# Design review: a nanobody against a DUF7662 domain-containing protein

Target, a DUF7662 domain-containing protein from Chloroflexota (possibly one domain of it): MMAGKYTPLENYLRDLPTTQREITLSFQQIEKILNSNLPSSAYEDRRWWDHEKEGNHVNGRSWTNAGWKIDEVNFKKEQVKLVRVG

Starting nanobody, numbered sequentially along the chain: QWQLVESGGGLVQAGGSLRLSCTASGFTVSTVTMGWYRQTAGNEREWVAFIPRDGSTSYADSVKGRFTISRDNAKNTVYLQMNSLKPEDTAVYYCAATWTSGGTRYEYWGQGTPVTVSS

Folding the sequences together gives this model.
């Protein structure tokens, strides 16, 4: 399996306890997990976080492959809440 | 061979403190997500605290502000400092390592250390 830019986030989410149903991550925590900056669109545009519906976006595949979905994005606090699917 | 050895459990009065230790061999604790779980009779194991590779700690709501997970890489050990203990904290406490390789999540568990909090 080829490593992608967002594979560290996928692995981070997979490693969480299986009974944990939600997590809130700051954008800066995500950048630390990735060892890379998020693009400006992640900080400004809810649609960057909604990419899982389009199917081809590597960011959305990282959390959907790990069994998580975006619940809420707070641009003021620079945080995203994820919830476990199922 | 991988090994996780928990220690530090025992009997303590409510309001007291205990420090659990989990020493790893065969792998490095900073290369995986380390966590503490607990289990009471008749119930599923519940997560208590975890520390991923990046060091960002997380806690279950029932222990926030009372428990602290930490990692000492030189000793290849993780700790759970448990303060302000309540009878509800009585359980067997397990250390576990989790990691993902090739899209598959893996787990390795210690044997557990019992903690009893008397009222």
């Amino acid at each position: 399996m080829m490593a992608g830019k967002y594979t560290p986030l996928e692995n981070y989410l997979r490693d969480l306890p299986t009974t944990q149903r939600e997590i809130t991550l700051s954008f800066q925590q995500i950048e630390k997990i990735l060892n890379s900056n998020l693009p400006s669109s992640a900080y400004e545009d809810r649609r960057w976080w909604d990419h899982e519906k389009e199917g081809n976006h590597v960011n959305g595949r990282s959390w959907t492959n790990a069994g998580w979905k975006i619940d809420e994005v707070n641009f003021k606090k620079e945080q995203v809440k994820l919830v476990r699917v199922g | 061979q991988w090994q996780l050895v928990e220690s530090g459990g025992g009997l303590v009065q409510a309001g007291g403190s205990l420090r659990l230790s989990c020493t790893a061999s065969g792998f490095t604790v900073s290369t995986v997500t380390m966590g503490w779980y607990r289990q009471t009779a008749g119930n599923e194991r519940e997560w208590v605290a975890f520390i991923p590779r990046d060091g960002s700690t997380s806690y279950a709501d029932s222990v926030k502000g009372r428990f602290t997970i930490s990692r000492d890489n030189a000793k290849n050990t993780v700790y759970l400092q448990m303060n302000s203990l309540k009878p509800e904290d009585t359980a067997v406490y397990y250390c576990a390592a989790t990691w993902t390789s090739g899209g598959t999540r893996y787990e390795y568990w210690g044997q557990g250390t019992p903690v009893t909090v008397s009222s």

All structures and effects on binding here are a prediction model's plausible estimates, and none has been measured.

## CDR3 and CDR2 against the target's helices

The first variant has serine in place of Thr100, a CDR3 residue that rests against the target's Asn11 and Arg14 and hydrogen-bonds to its Asp15 through both backbone and side chain. It ranks lower than the starting design, which remains the parent, the design on which further mutations are made. The model cannot place the variant reliably. Serine keeps the hydroxyl, so the missing methyl group may matter in this particular setting.

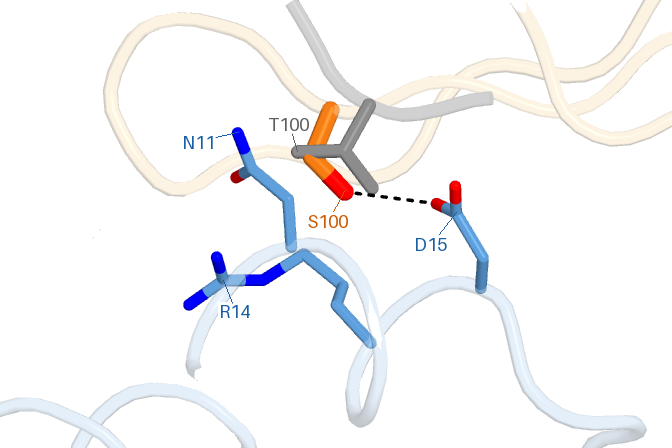
Serine in place of Thr100 near the target's Asn11, Arg14 and Asp15, with the old side chain gray, the new one orange and target residues blue. Only one of the repeated predictions is pictured each time, with dashes for its possible hydrogen bonds; the text follows the consensus of the predictions, so the two can differ.

Histidine in place of Thr100 alters the same contacts with the target's Asn11, Arg14 and Asp15. Predicted binding is greatly reduced, and no dependable complex emerges. The ring is probably too large to fit where threonine approaches the helix.

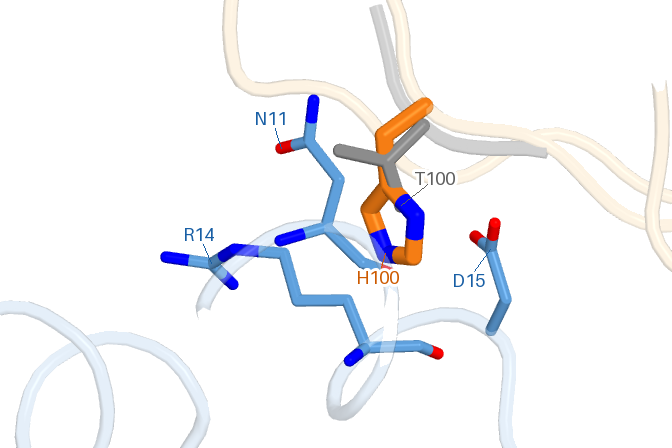
Histidine in place of Thr100, overlaid on the parent's pose, with target Asn11, Arg14 and Asp15.

In CDR2, threonine in place of Ser56 changes a residue that only grazes the target's Tyr12 and Gln29. This variant is much less likely to bind, by the model. Its position on the target is uncertain, and serine's faint contacts do not explain so large an effect.

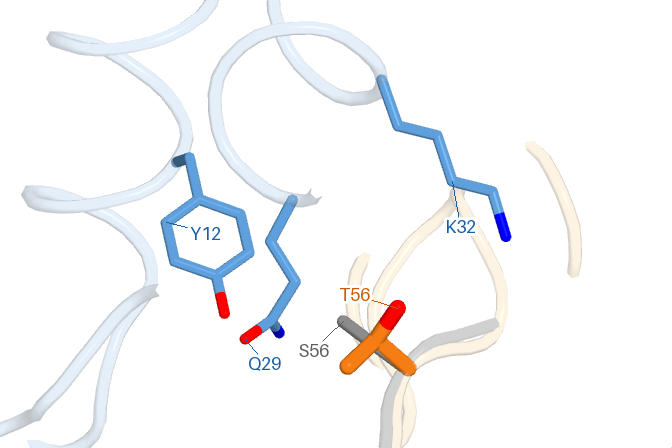
Threonine in place of Ser56, overlaid on the parent's pose, with target Tyr12, Gln29 and Lys32.

Lysine in place of Thr100 exchanges the hydroxyl that bonds to the target's Asp15 for a long, positively charged side chain. The variant ranks far lower, with no trustworthy binding geometry. Lysine can pair with aspartate, but here its amine would probably overshoot a partner that a short residue already reaches.

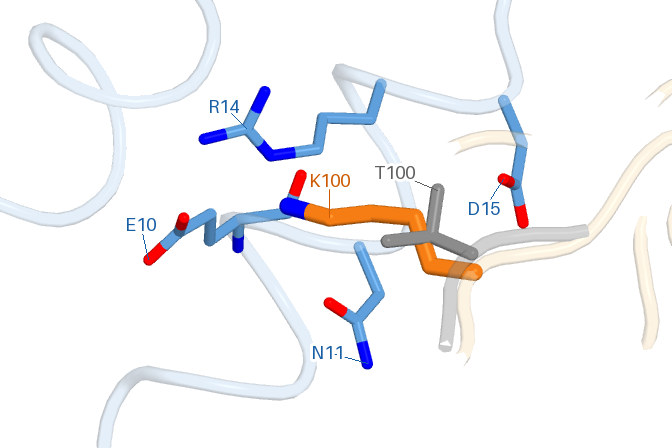
Lysine in place of Thr100, overlaid on the parent's pose, with target Glu10, Asn11, Arg14 and Asp15.

Also in CDR3, valine in place of Thr98 removes a hydroxyl that hydrogen-bonds to the backbone of the target's Asp15. The modelled interface improves, and this variant becomes the parent. Val98 sits against Asp15, while the binder's Arg105 gains a hydrogen bond to that residue's backbone and its framework Tyr37 loses touch with the target's Pro17. Valine has nearly the shape of threonine, so it may fill the same space without the cost of burying a polar group, leaving Arg105 to satisfy the backbone.

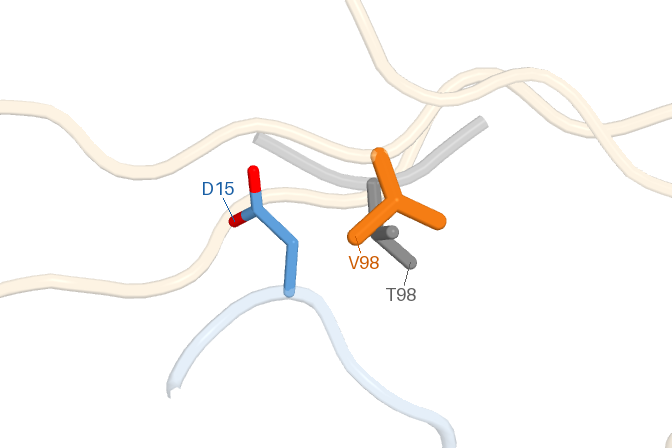
Valine in place of Thr98, with target Asp15.

## Where the Asp15 helix meets the loop

Methionine in place of Arg105 changes a CDR3 residue that hydrogen-bonds to the target's backbone at Arg14, Asp15 and Leu16 and lies against its Arg14 and Thr18. The mutation is predicted to weaken binding severely, and the model settles on no clear arrangement. Arginine is well suited to the backbone carbonyls exposed at the end of a helix. Methionine's side chain cannot donate hydrogen bonds, which likely accounts for the loss.

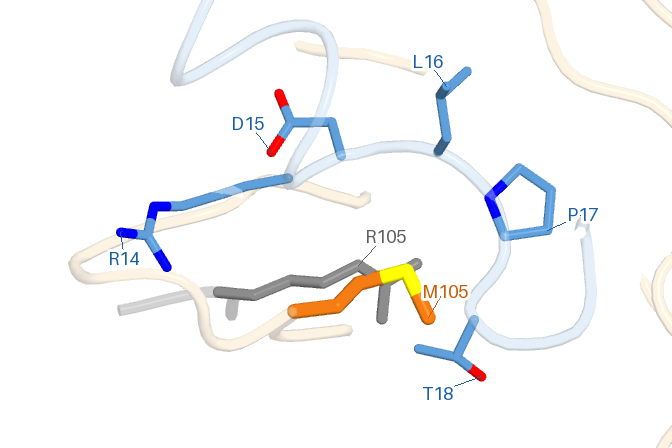
Methionine in place of Arg105, overlaid on the parent's pose, with target Arg14 through Thr18.

Glutamate in place of Pro52 removes a CDR2 ring that leans on the target's Tyr12. The modelled interface deteriorates sharply, leaving no reliable contacts to inspect. Proline makes a compact, rigid partner for an aromatic ring, and a flexible, charged side chain is presumably a poor substitute.

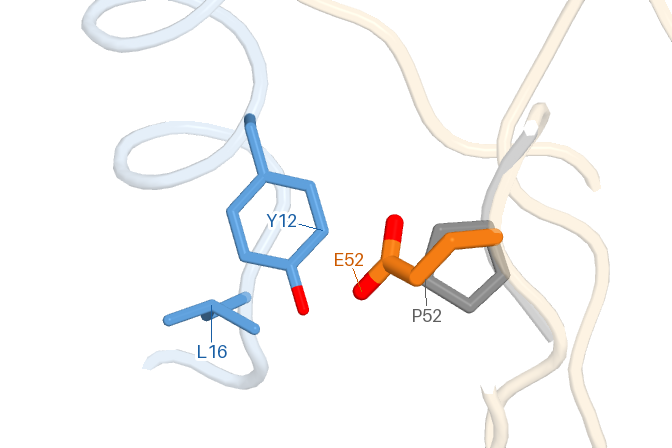
Glutamate in place of Pro52, overlaid on the parent's pose, with target Tyr12 and Leu16.

Serine in place of Thr100 is now made in the Val98 parent, where threonine still touches the target's Asn11 and Arg14 and bonds to its Asp15. Predicted binding is improved, and the mutation is carried forward. Ser100 keeps the backbone and side-chain bonds to Asp15 and the contact with Asn11, but not that with Arg14. The binder's Arg105 also loses its bond to the Asp15 backbone. These contacts do not explain the gain, but since the same mutation ranks lower alongside Thr98, its effect appears to depend on position 98.

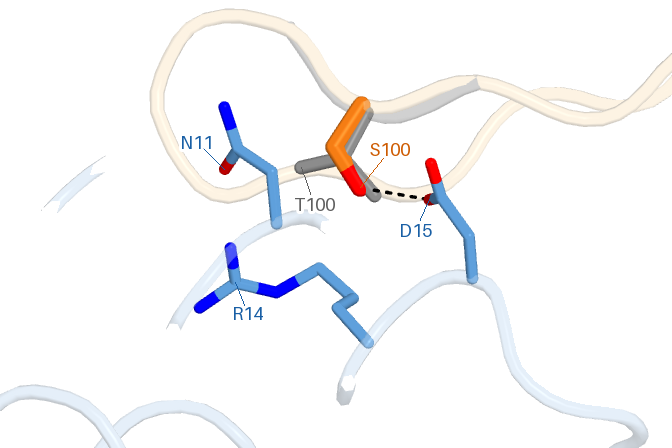
Serine in place of Thr100, with target Asn11, Arg14 and Asp15.

Histidine in place of Val98 puts a polar ring where valine nestles against the target's Asp15. The variant ranks far below the parent and cannot be positioned with confidence. The space beside Asp15 may be too tight for a ring.

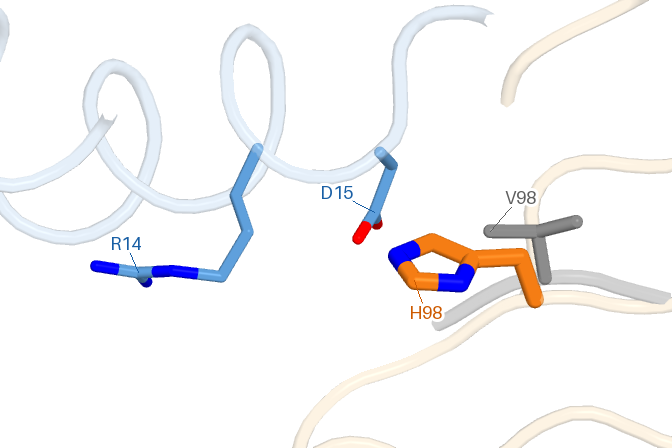
Histidine in place of Val98, overlaid on the parent's pose, with target Arg14 and Asp15.

Tyrosine in place of Ser100 enlarges the residue that touches the target's Asn11 and bonds to its Asp15. By the model, binding becomes much less likely, and no convincing complex forms. Tyrosine has a hydroxyl too, but probably holds it too far out, and its bulk fits the pattern seen with histidine and lysine here.

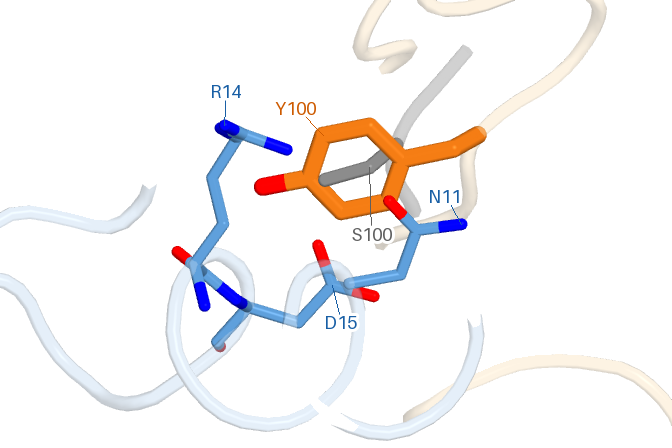
Tyrosine in place of Ser100, overlaid on the parent's pose, with target Asn11, Arg14 and Asp15.

## CDR1 at Asp15 and CDR2 at Tyr12

Serine in place of Thr33 trims a CDR1 residue that hardly reaches the target's Asp15. This is predicted to strengthen binding, and Ser33 joins Val98 and Ser100 in the parent. Ser33 both hydrogen-bonds to Asp15 and rests against it. Elsewhere in the binder, Phe50 gains contact with the target's Asp15, Ser100 regains its Arg14, and Arg105 trades a bond to the target's Leu16 backbone for one to the Asp15 backbone. Dropping the methyl group may let Asp15 settle closer among the binder's loops.

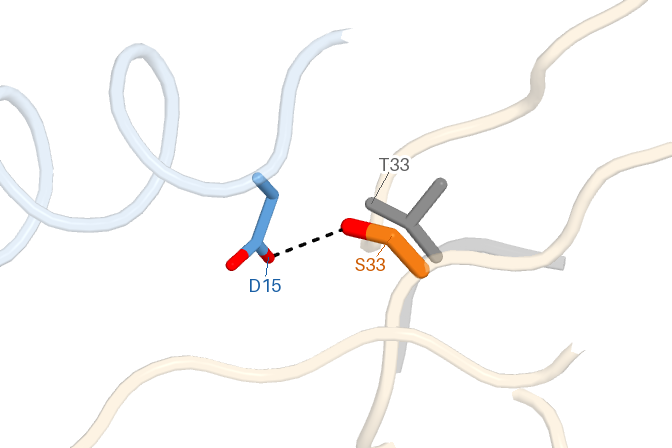
Serine in place of Thr33, with target Asp15.

Valine in place of Ser56 removes a hydroxyl that, in this parent, hydrogen-bonds to the target's Tyr12. Predicted binding is essentially unchanged, and the parent keeps serine. Val56 bonds to Tyr12 through its own backbone and touches the target's Gln29, while the binder's Ser58 gains a hydrogen bond to the target's Gln20. The new contacts may roughly offset the lost hydroxyl.

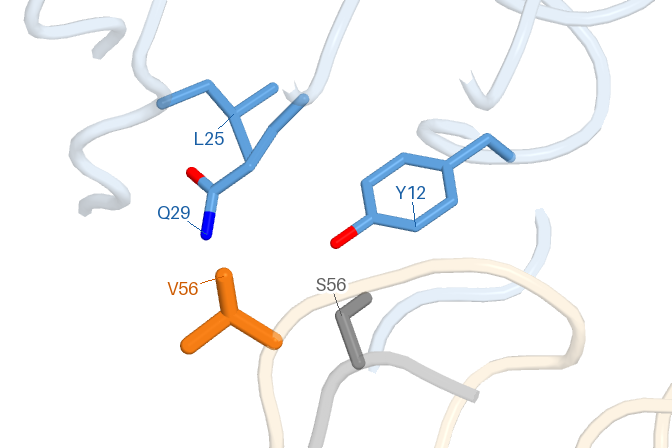
Valine in place of Ser56, with target Tyr12, Leu25 and Gln29.

## The space around Asp15

Histidine in place of Val98, now with Ser33 present, again replaces the side chain lying against the target's Asp15. The modelled interface deteriorates greatly. His98 makes only glancing contact with Asp15, and the binder's Ser56 loses its bond to the target's Tyr12. A larger residue making less contact suggests that the ring cannot enter valine's space and disturbs the wider fit.

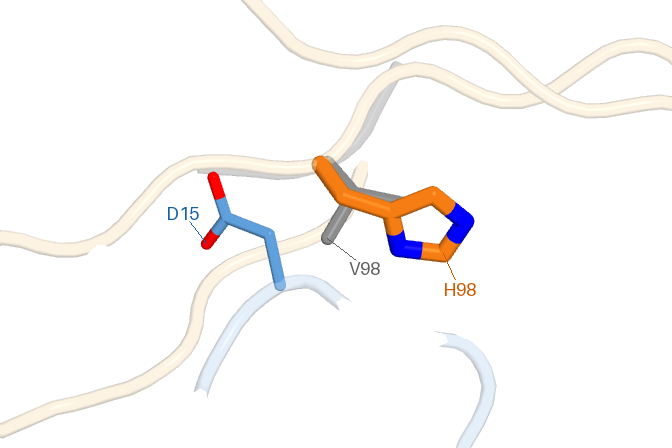
Histidine in place of Val98, with target Asp15.

Tyrosine in place of Val98 brings a larger aromatic side chain to the same contact with the target's Asp15. Predicted binding falls steeply, and the nanobody's placement is unreliable. As with histidine, crowding is the likely cause.

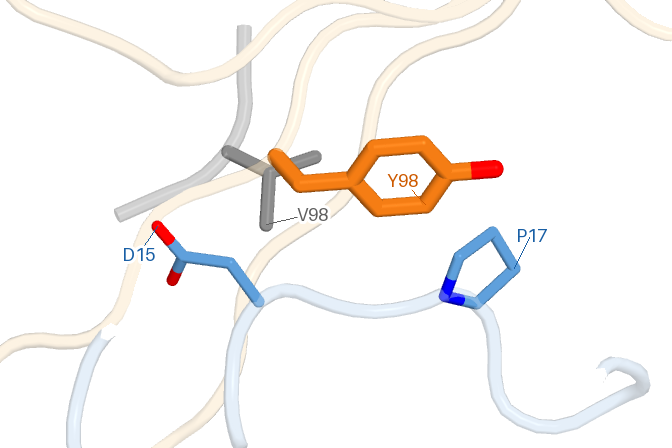
Tyrosine in place of Val98, with target Asp15 and Pro17.

Isoleucine in place of Ser33 puts a branched hydrocarbon where serine touches and hydrogen-bonds to the target's Asp15. The variant is far less likely to bind, by the model, which finds no credible fit. Isoleucine cannot supply the hydroxyl's bond and probably crowds the carboxylate, consistent with serine also outranking threonine here.

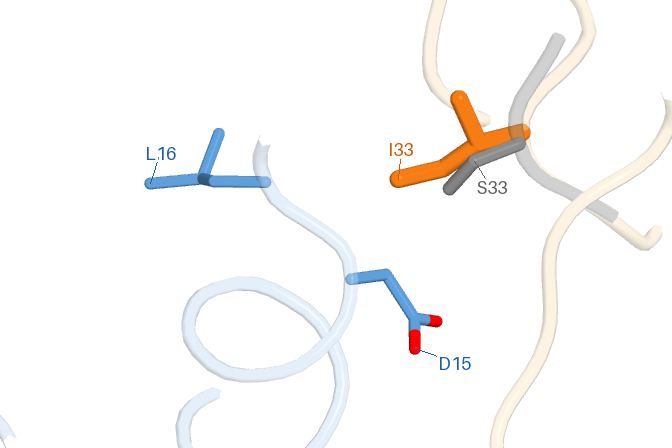
Isoleucine in place of Ser33, with target Asp15 and Leu16.

Lysine in place of Val98 sets a positive charge where valine meets the target's Asp15. The mutation is predicted to weaken binding greatly, with no well-defined complex. Any attraction to the aspartate seems to be outweighed by the cost of confining a long, charged side chain.

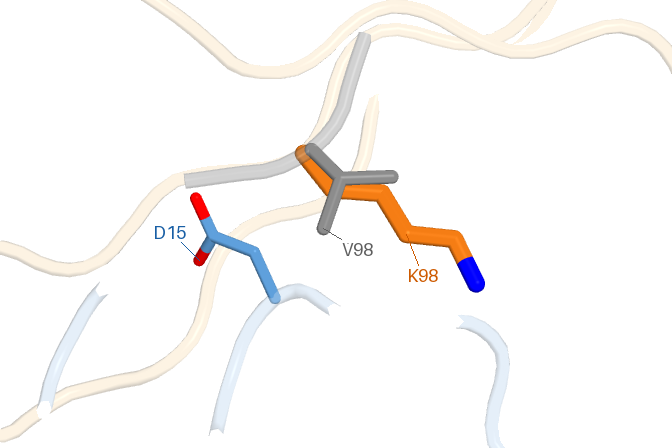
Lysine in place of Val98, overlaid on the parent's pose, with target Asp15.

## The nonpolar patch at Tyr12, Leu16 and Pro17

Glutamate in place of Pro52, this time alongside Ser33 and Ser100, replaces the ring that still contacts the target's Tyr12. The variant ranks far lower and again lacks a dependable position. The same result in different parents suggests that proline's nonpolar surface, its hold on the loop's shape, or both are important.

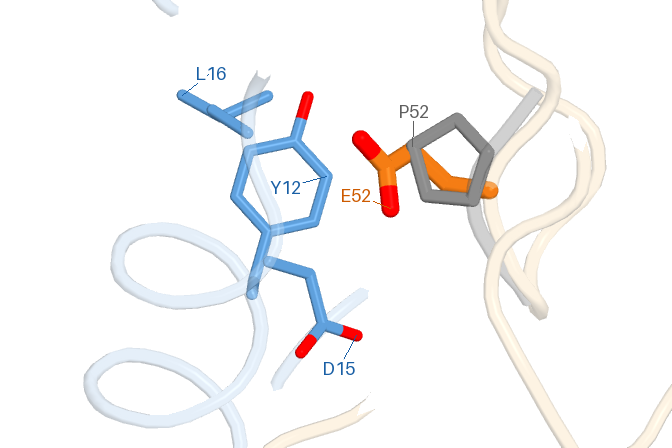
Glutamate in place of Pro52, overlaid on the parent's pose, with target Tyr12, Asp15 and Leu16.

Glutamate in place of Phe50 removes the CDR2 ring that covers the target's Asp15, Leu16 and Pro17. Predicted binding is sharply reduced, and the model is unsure how the proteins meet. Glutamate probably both gives up the nonpolar packing and brings a repelling charge close to Asp15.

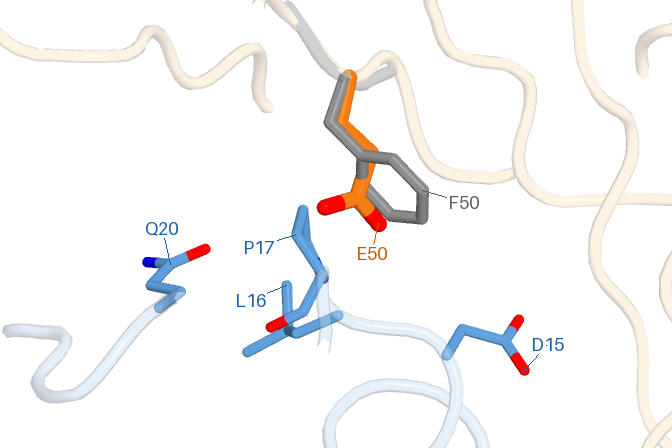
Glutamate in place of Phe50, overlaid on the parent's pose, with target Asp15, Leu16, Pro17 and Gln20.

## CDR3 at Arg14

Aspartate in place of Gly103 adds an acidic side chain to a residue whose backbone hydrogen-bonds to the target's Arg14. The variant ranks lower, so glycine stays. Asp103 merely brushes Arg14, with neither the backbone bond nor a salt bridge, although the binder's Ser56 gains a hydrogen bond to the target's Gln29. Glycine may permit a loop shape that presents the backbone to Arg14.

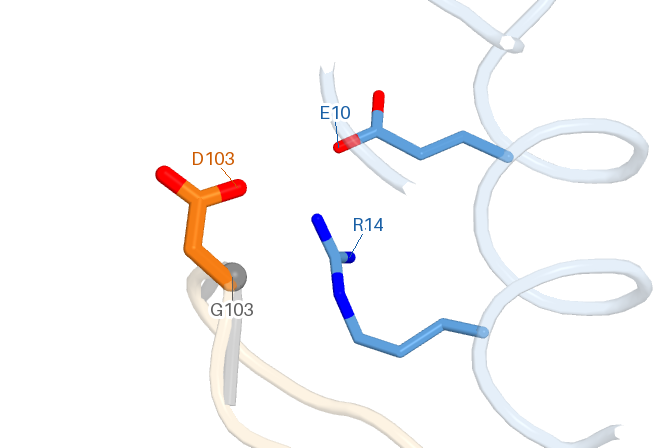
Aspartate in place of Gly103, with target Glu10 and Arg14.

## The whole interface

The best design has serine in place of Thr33, valine in place of Thr98 and serine in place of Thr100. It ranks far higher than the starting design, though the model is only moderately confident of its interface.

Its sequence: QWQLVESGGGLVQAGGSLRLSCTASGFTVSTVSMGWYRQTAGNEREWVAFIPRDGSTSYADSVKGRFTISRDNAKNTVYLQMNSLKPEDTAVYYCAAVWSSGGTRYEYWGQGTPVTVSS

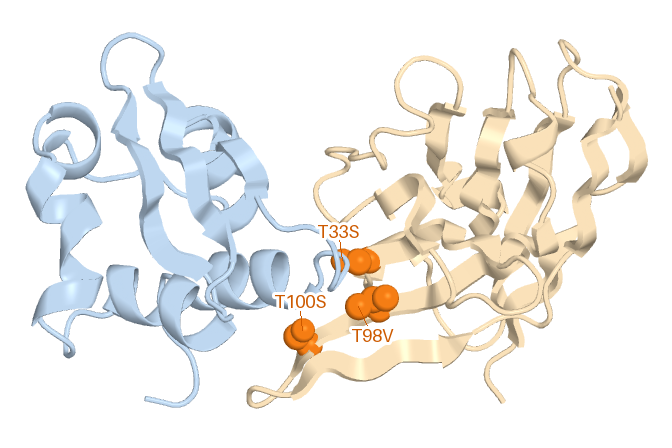
The whole final complex, with the target pale blue, the binder pale orange and side chains that differ from the start as orange spheres.

The predictions favor a binder that surrounds the target's Asp15 with small side chains: serines at 33 and 100 for hydrogen bonds, and a compact, nonpolar valine at 98 for packing. Serine outranks threonine at 100 only with Val98 present, so the pair is best kept together. Nearby, they favor arginine at 105 to bond to the target's backbone at the helix end, and glycine at 103, whose backbone bonds to the target's Arg14.

Over the target's Tyr12, Leu16 and Pro17, the model prefers the binder's nonpolar Phe50 and Pro52 to glutamate. The binder's Trp47 contacts the target's Pro17 and Gln20, and its Asp54 contacts the target's Lys32, but no variant tests either. Position 56 gives no simple rule, since valine matches serine in one parent and threonine ranks far lower in another.

What the predictions disfavor is bulk at binder positions 33, 98 and 100, acidic side chains at 50, 52 and 103, and loss of the hydrogen-bond donors at 105. Adding an opposite charge beside the target's Asp15 or Arg14 reduces predicted binding in every case tried, so this surface appears to call for close fit and short polar groups around the aspartate.